The target is an SCP2 sterol-binding domain-containing protein from Actinomycetota, or possibly one domain of it.

Target sequence: MTTGTSERRRSPAAAFFDDLAGRGCEPLLKNVSGTIRFDLDDGGRVEHWSVSIDEGDVAVSHSRARADAVIRLAKSTFEGMIGGRVNAMAATLRGELVAEGDLSLMTMFQRVFPGPAGT

Starting nanobody, numbered sequentially rather than by an antibody scheme: EVQLVESGGGLVEAGGSLRLSCVASGLTSSLQFMAWFRQVPGQEREFVSHITRRGRQTYYADSVKGRFTISRDNAKNAMYLQMNELKPDDTAVYYCAATTSRRIYDDDPSDYDFWGQGTQVTVSS

Predicted complex (target, then binder):
């Protein structure tokens, strides 16, 4: 994504990371520390979102930083996860995402994804 | 308010090493990212490296990766840049930068709110 300082409409993925960073200390991750990078494949272009968590204190960069866990998936699959239509663990088991490194960290991080609405 | 003071610049021969320091003062507990930038006269500031508040995550520009190492000592409110295998192209004024934002985008200078005055690094051939 070539964004500069544009005020254009953000993708659901970008909005998710902006919101996560804006929460400050995330209670659902209070006992979680580590670094996760999401590599989101959007039609052959890969977006990188690097998340640093320190006992729930979250910071995010749109950079390809080294991380304890690297999660690679289609951007549309990720957007299904943040929309509650796709369960992250189930997607992992179906092979819809590729994870490297500390997989338990991804399991704990999934707490921040909305659950399916009443489902 | 946050104040940043750099030190450790100087003249060094190509292949040599320098260690830059940046000491932060003021409301430093809210800083989320610190970074090094560099600038050659007549050009825009160029990103070198950033580090998160607790030092858990670091990131480097491709031009310095493997030669430069960023680190933090939060007890001293200090950030360091160890620069090894220096090249004439590394000659620049180096700036310490910091932000309280929990999100940085592209490590553009506009991502950072606080800046030091800079320290000159000169690498002779």
């Amino acid at each position: 994504m070539t964004t500069g300082t544009s005020e254009r409409r953000r993708s659901p993925a970008a909005a998710f990371f902006d919101d996560l960073a804006g929460r400050g200390c995330e209670p659902l991750l209070k006992n979680v520390s580590g670094t996760i990078r999401f590599d989101l494949d959007d039609g052959g272009r890969v977006e990188h979102w690097s998340v640093s968590i320190d006992e729930g204190d979250v910071a995010v960069s749109h950079s390809r930083a080294r991380a304890d866990a690297v999660i690679r998936l289609a951007k549309s699959t990720f957007e299904g996860m943040i929309g509650g239509r796709v369960n992250a663990m189930a997607a992992t088991l179906r092979g819809e995402l590729v994870a490297e490194g500390d997989l338990s960290l991804m399991t704990m991080f999934q707490r921040v994804f909305p659950g399916p609405a009443g489902t | 308010e946050v104040q940043l003071v750099e030190s450790g610049g100087g003249l060094v021969e190509a292949g040599g090493s320098l260690r830059l320091s940046c000491v932060a003062s003021g409301l430093t507990s809210s800083l989320q990212f610190m970074a090094w930038f560099r600038q050659v006269p007549g050009q825009e500031r160029e990103f070198v490296s950033h580090i998160t508040r607790r030092g858990r995550q670091t990131y480097y520009a491709d031009s310095v990766k493997g030669r430069f190492t960023i680190s933090r000592d939060n007890a001293k409110n200090a950030m360091y840049l160890q620069m090894n295998e220096l090249k004439p192209d590394d000659t620049a004024v180096y700036y310490c930068a910091a932000t309280t934002s929990r999100r940085i985008y592209d490590d553009d200078p506009s991502d950072y709110d606080f800046w030091g005055q800079g320290t000159q690094v000169t690498v002779s051939s």

All structures and binding outcomes described here are computed predictions, not measurements.

## Step 1: Tyr59 to Ser

It seems from the prediction that the Tyr59 to Ser variant binds the target less strongly than the incumbent, the best design so far and at this point the starting nanobody. Tyr59, in the binder's CDR2, lies against a target loop formed by Ser63, Arg64 and Ala65. The variant cannot be placed reliably on the target. Serine keeps a hydroxyl but gives up the ring, and is probably too small to cover this loop.

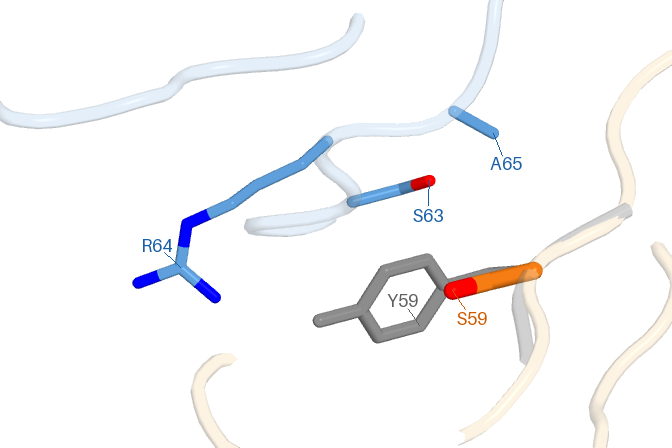
Binder Tyr59 to Ser beside target Ser63, Arg64 and Ala65, with the old side chain in gray, the new one in orange and target residues in blue. Throughout, dashed lines are the polar contacts of just the one model drawn; some don't hold up in repeat predictions, and the text doesn't count them.

## Step 2: Arg102 to Thr

Arg102 to Thr is likely a setback for predicted binding. In the incumbent, this CDR3 arginine rests against the target's Ala21 and Gly24, forms a salt bridge with Asp57 and hydrogen-bonds to the backbone of Val58. Its own backbone pairs with that of target Val60. No dependable binding geometry emerges with threonine, which presumably lacks both the reach and the positive charge to tie these parts of the target together.

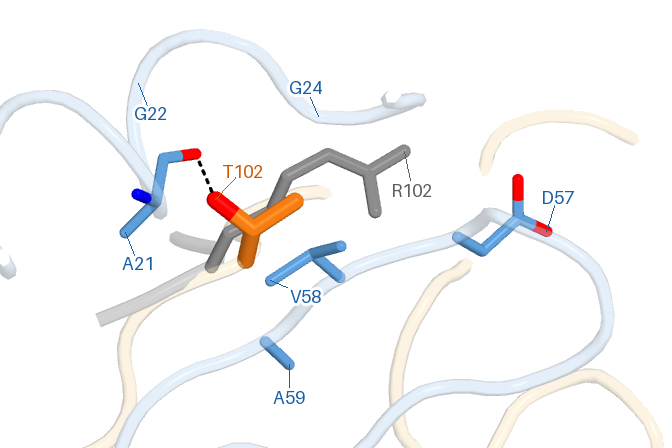
Binder Arg102 to Thr near target Ala21, Gly24, Asp57 and Val58.

## Step 3: Phe33 to Tyr

The Phe33 to Tyr form of the binder is expected to grip the target less tightly. Phe33, in CDR1, sits on Ala59 and Ser61 of a target strand. Tyrosine adds only a hydroxyl, yet the modelled complex becomes uncertain. There may be no room or partner for a polar group at the tip of the ring, although the contacts do not establish this.

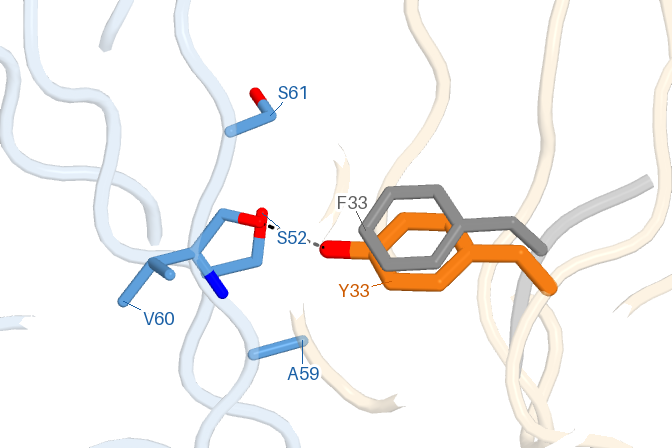
Binder Phe33 to Tyr near target Ser52, Ala59, Val60 and Ser61.

## Step 4: Thr52 to Glu, Tyr59 to Ile and Arg102 to Val

The variant combining Thr52 to Glu, Tyr59 to Ile and Arg102 to Val seems, by prediction, to bind less strongly than the incumbent. Binder Thr52, in CDR2, only grazes target Ser52, whereas the other two edits remove the ring on the target loop and the charge paired with target Asp57. The variant has no trustworthy placement. Those losses are plausible causes, but the edits cannot be judged separately.

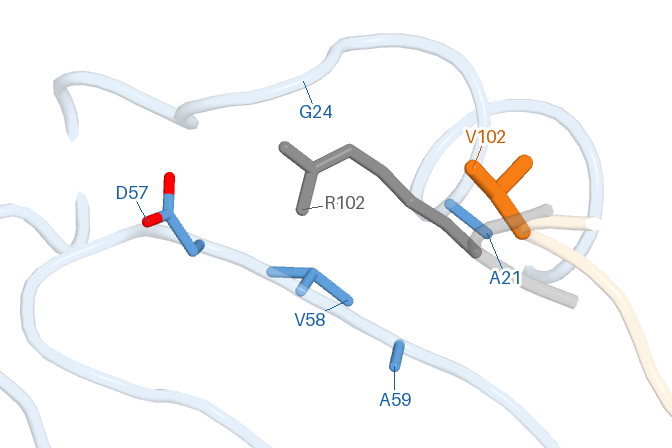
Binder Arg102 to Val near target Ala21, Gly24, Asp57 and Val58.

## Step 5: Asp106 to Tyr

Asp106 to Tyr probably sets predicted binding back. This CDR3 aspartate makes only glancing contact with target His62, yet with tyrosine the binder finds no convincing position. The contacts do not explain the result. A bulky ring or the loss of negative charge could disturb CDR3, so a residue that contributes little direct contact is not necessarily free to vary.

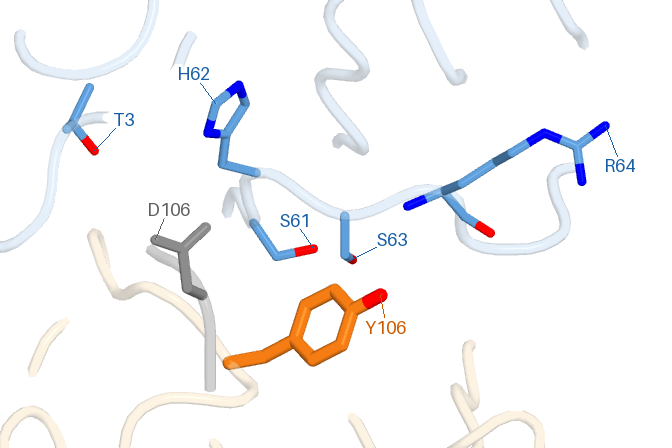
Binder Asp106 to Tyr near target Thr3, His62 and Ser63, with the variant laid onto the earlier design's pose.

## Step 6: Arg53 to Gly, Arg56 to Lys and Tyr59 to Ile

With Arg53 to Gly, Arg56 to Lys and Tyr59 to Ile, the binder is predicted to hold the target less tightly. All three positions lie in CDR2. In the incumbent, Arg53 forms a salt bridge with target Asp57, while Arg56 leans on target Thr35 and pairs with Asp54. Glycine removes one charge, lysine keeps the other on a different end group, and isoleucine again replaces the ring at position 59. The resulting complex is too uncertain to show which loss matters.

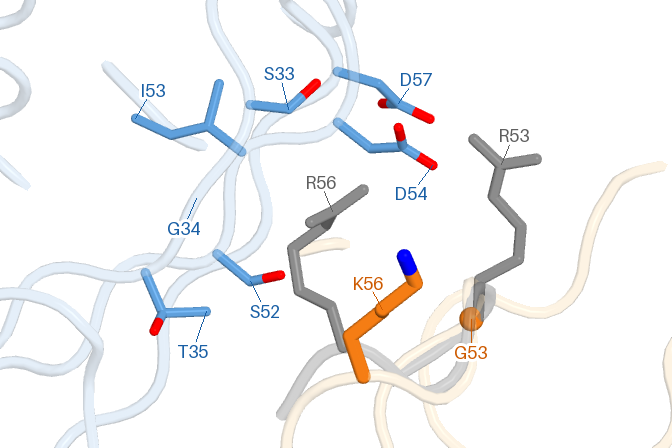
Binder Arg56 to Lys and Arg53 to Gly near target Thr35, Asp54 and Asp57, with the variant laid onto the earlier design's pose.

## Step 7: Arg53 to Lys, Arg102 to His and Ile104 to Leu

It appears that the variant with Arg53 to Lys, Arg102 to His and Ile104 to Leu has weaker computed binding than the incumbent. Both arginines pair with target Asp57. Ile104, in CDR3, touches target Ser61 and makes backbone hydrogen bonds with Val60 and His62, much as one β-strand joins another. No reliable arrangement is found for the variant. Histidine is shorter than arginine and mostly uncharged, and leucine favors strands less than isoleucine does, but neither explanation is tested alone.

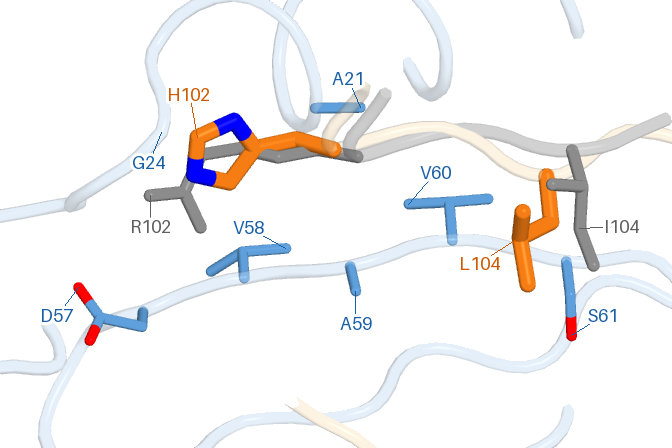
Binder Arg102 to His and Ile104 to Leu near target Ala21, Asp57, Val60 and Ser61.

## Step 8: Arg103 to Ile

Arg103 to Ile is likely a large improvement in predicted binding. This CDR3 arginine lies against Asp18 and Ala21 of a target helix and Val60 of the nearby strand, forming a salt bridge with Asp18. Isoleucine gives up the bridge but touches the same residues, and binder Arg56 gains a hydrogen bond to the backbone of target Ile53.

The site appears to value a compact hydrophobic group above a charge pair. A β-branched residue may also steady the strand-like shape of this stretch of CDR3. The Ile103 variant becomes the incumbent.

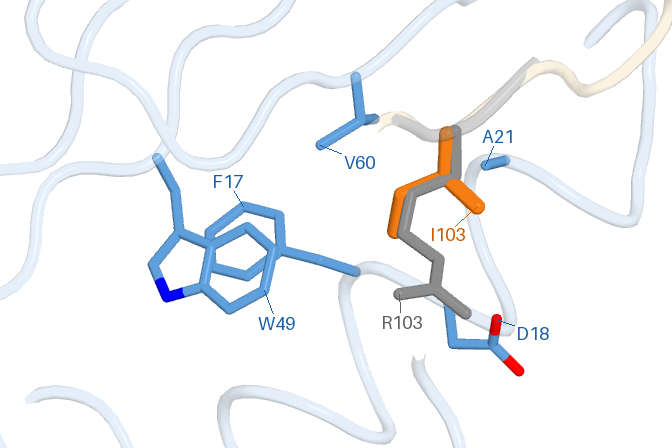
Binder Arg103 to Ile among target Phe17, Asp18, Ala21, Trp49 and Val60.

## Step 9: Tyr59 to Gln

The Tyr59 to Gln form is modelled as gripping the target far less tightly than the incumbent. Glutamine hydrogen-bonds to target Ser63, but the ring's broad contact with Ser63, Arg64 and Ala65 disappears. Elsewhere, binder Gln57 loses its packing against target Thr35 and Ala65, and binder Tyr105 no longer rests on target Trp49. Together with the serine result, this suggests that the flat aromatic surface supports the wider interface in a way a polar contact cannot.

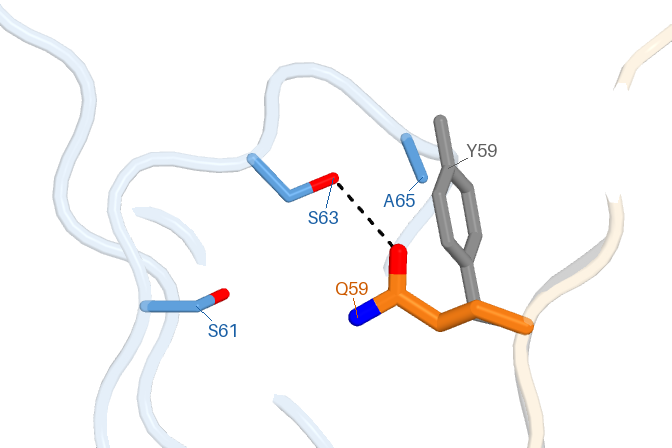
Binder Tyr59 to Gln near target Ser61, Ser63 and Ala65, with the old binder laid onto the new pose.

## Step 10: Tyr105 to Trp

It seems that the Tyr105 to Trp variant binds more strongly than the incumbent in the prediction. In the Ile103 design, this CDR3 tyrosine contacts the target's Arg9 and Trp49 and hydrogen-bonds to Asp18. Tryptophan loses that bond but keeps both contacts, spreads over Ala14 and Asp18, and makes a backbone hydrogen bond to His62. The larger ring system probably fills the space between the target's helical residues and Trp49 more completely. Trp105 joins Ile103 in the incumbent.

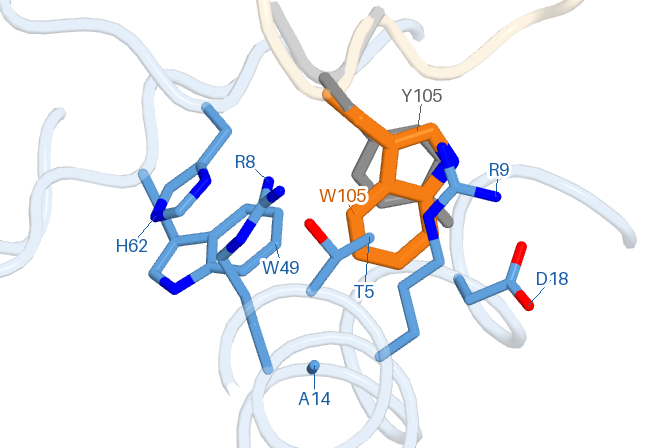
Binder Tyr105 to Trp among target Arg9, Ala14, Asp18, Trp49 and His62.

## Step 11: Thr58 to Asp, Arg102 to Leu and Asp107 to Ile

Together, Thr58 to Asp, Arg102 to Leu and Asp107 to Ile are likely a large setback for computed affinity. Thr58, in CDR2, just brushes target Ala65 and Arg66, and Asp107, in CDR3, has no consistent contact with the target. The variant's position on the target is unresolved. Losing Arg102 is the natural suspect, since leucine cannot supply its salt bridge and threonine alone at that position also weakens predicted binding, but the other edits may contribute.

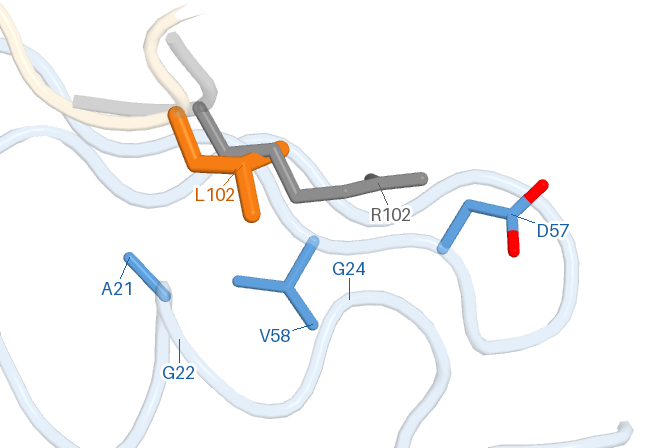
Binder Arg102 to Leu near target Ala21, Gly24, Asp57 and Val58.

## Step 12: Arg53 to Trp, Gln57 to Phe and Ile103 to Ser

The form carrying Arg53 to Trp, Gln57 to Phe and Ile103 to Ser is expected to grip the target much less tightly. Trp53 makes no lasting contact, and binder Arg54 takes up a salt bridge with target Asp57. In CDR2, Gln57 touches target Thr35, Ser52 and Ala65 and hydrogen-bonds to the backbone of Arg66, whereas phenylalanine lies over Gly34, Thr35, Ser52 and Ile53. Ser103 hydrogen-bonds to target Asp18 but no longer reaches Val60.

Binder Trp105 gains contact with target His62, while binder Phe33 parts from target Ser61 and binder Arg56 from target Gly34 and Thr35. With so many changes, this step alone cannot assign the cause.

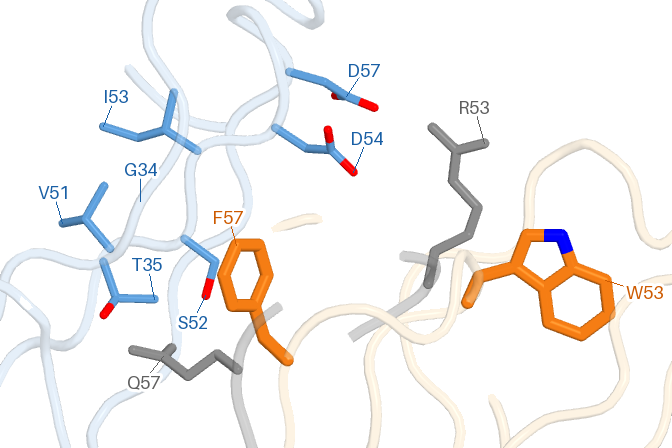
Binder Gln57 to Phe and Arg53 to Trp near target Gly34, Thr35, Ser52, Ile53 and Asp57.

## Step 13: Gln57 to Phe

On its own, Gln57 to Phe seems to give far weaker predicted binding than the incumbent. The ring again covers target Gly34, Thr35, Ser52 and Ile53, giving up the contact with Ala65 and the hydrogen bond to Arg66. The binder's Phe33 and Arg56 lose the same contacts as before. A bulky nonpolar group probably crowds its neighbors on this rather polar surface. This edit suffices for a large loss, so the preceding step says little about Trp53 or Ser103.

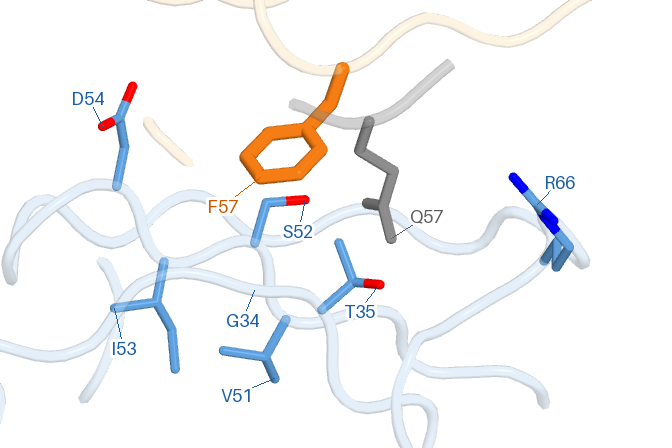
Binder Gln57 to Phe near target Gly34, Thr35, Ser52, Ile53 and Arg66.

## Step 14: Phe33 to Asn

Phe33 to Asn is likely a major setback in modelled binding. Where phenylalanine covers target Ala59 and Ser61, the small polar asparagine keeps no regular contact, and the binder adopts a different pose. Since tyrosine also fares poorly here, the position appears to need a wholly nonpolar ring, which may help set the binder's orientation.

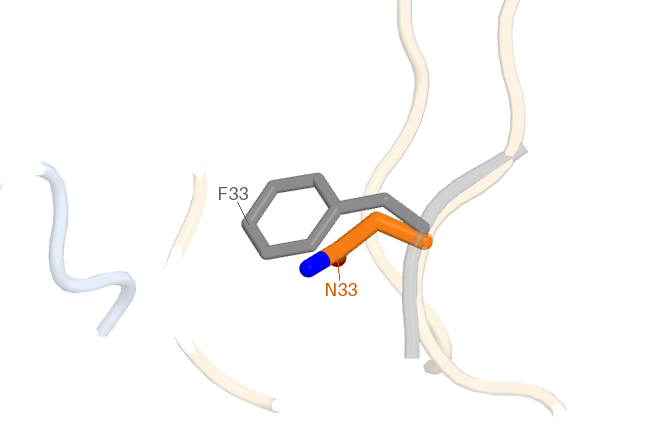
Binder Phe33 to Asn, with the old binder laid onto the new pose and no target residue close enough to be drawn.

## Step 15: Thr52 to Val, Gln57 to Thr and Asp106 to Glu

The form with Thr52 to Val, Gln57 to Thr and Asp106 to Glu is predicted to grip the target more tightly. Binder Val52 settles against target Ser52, which threonine only skims. Thr57 gives up glutamine's contacts with target Ala65 and Arg66, but fits against Thr35 and Ser52 and hydrogen-bonds to both. Asp106, which in the incumbent forms a salt bridge with target Arg8, becomes a glutamate that merely grazes Thr5.

Binder Arg54 gains packing and a salt bridge with target Asp57 as binder Arg53 loses its bridge, and binder Arg56 leaves target Gly34 and Thr35. A small hydroxyl-bearing residue plausibly suits the target's own hydroxyls, but no edit can be credited individually. All three are carried forward.

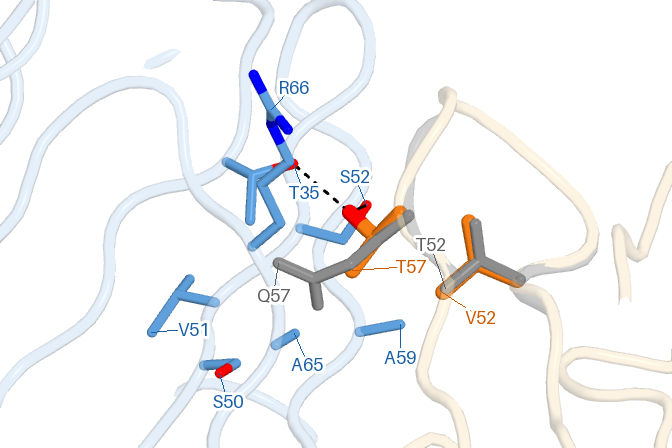
Binder Gln57 to Thr and Thr52 to Val near target Thr35, Ser52, Ala59, Ala65 and Arg66.

## The final design and the target's preferences

The best design carries Thr52 to Val, Gln57 to Thr, Arg103 to Ile, Tyr105 to Trp and Asp106 to Glu. It is predicted to bind far better than the starting nanobody, with a confidently modelled interface.

Final sequence: EVQLVESGGGLVEAGGSLRLSCVASGLTSSLQFMAWFRQVPGQEREFVSHIVRRGRTTYYADSVKGRFTISRDNAKNAMYLQMNELKPDDTAVYYCAATTSRIIWEDDPSDYDFWGQGTQVTVSS

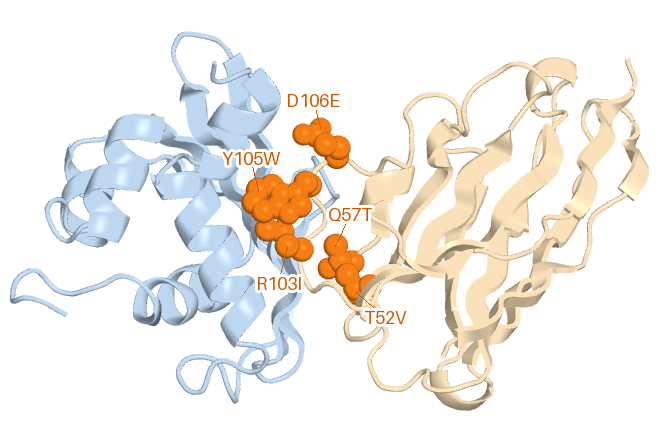
The final complex, with the target in pale blue, the binder in pale orange and side chains that differ from the start as orange spheres.

The predictions favor a CDR3 that pairs with the target's backbone at Val60 and His62, through binder Arg102 and Ile104. Position 102 appears to need arginine's length and charge to reach target Asp57. Position 103 does better with a hydrophobic, branched side chain against target Asp18 and Val60 than with a salt bridge, and position 105 with a large aromatic among target Arg9, Ala14, Asp18 and Trp49.

Outside CDR3, the predictions favor keeping Phe33 on target Ala59 and Ser61, and Tyr59 on the loop from Ser63 to Ala65. Binder Arg54 supplies positive charge to target Asp54 and Asp57. Compact side chains, nonpolar at binder position 52 and hydrogen-bonding at 57, suit the surface around target Thr35 and Ser52, though the evidence for them comes only in combination with Glu106. The changes to avoid are replacing Arg102, adding polarity at position 33, removing the ring at 59, and placing a bulky aromatic at 57 or 106.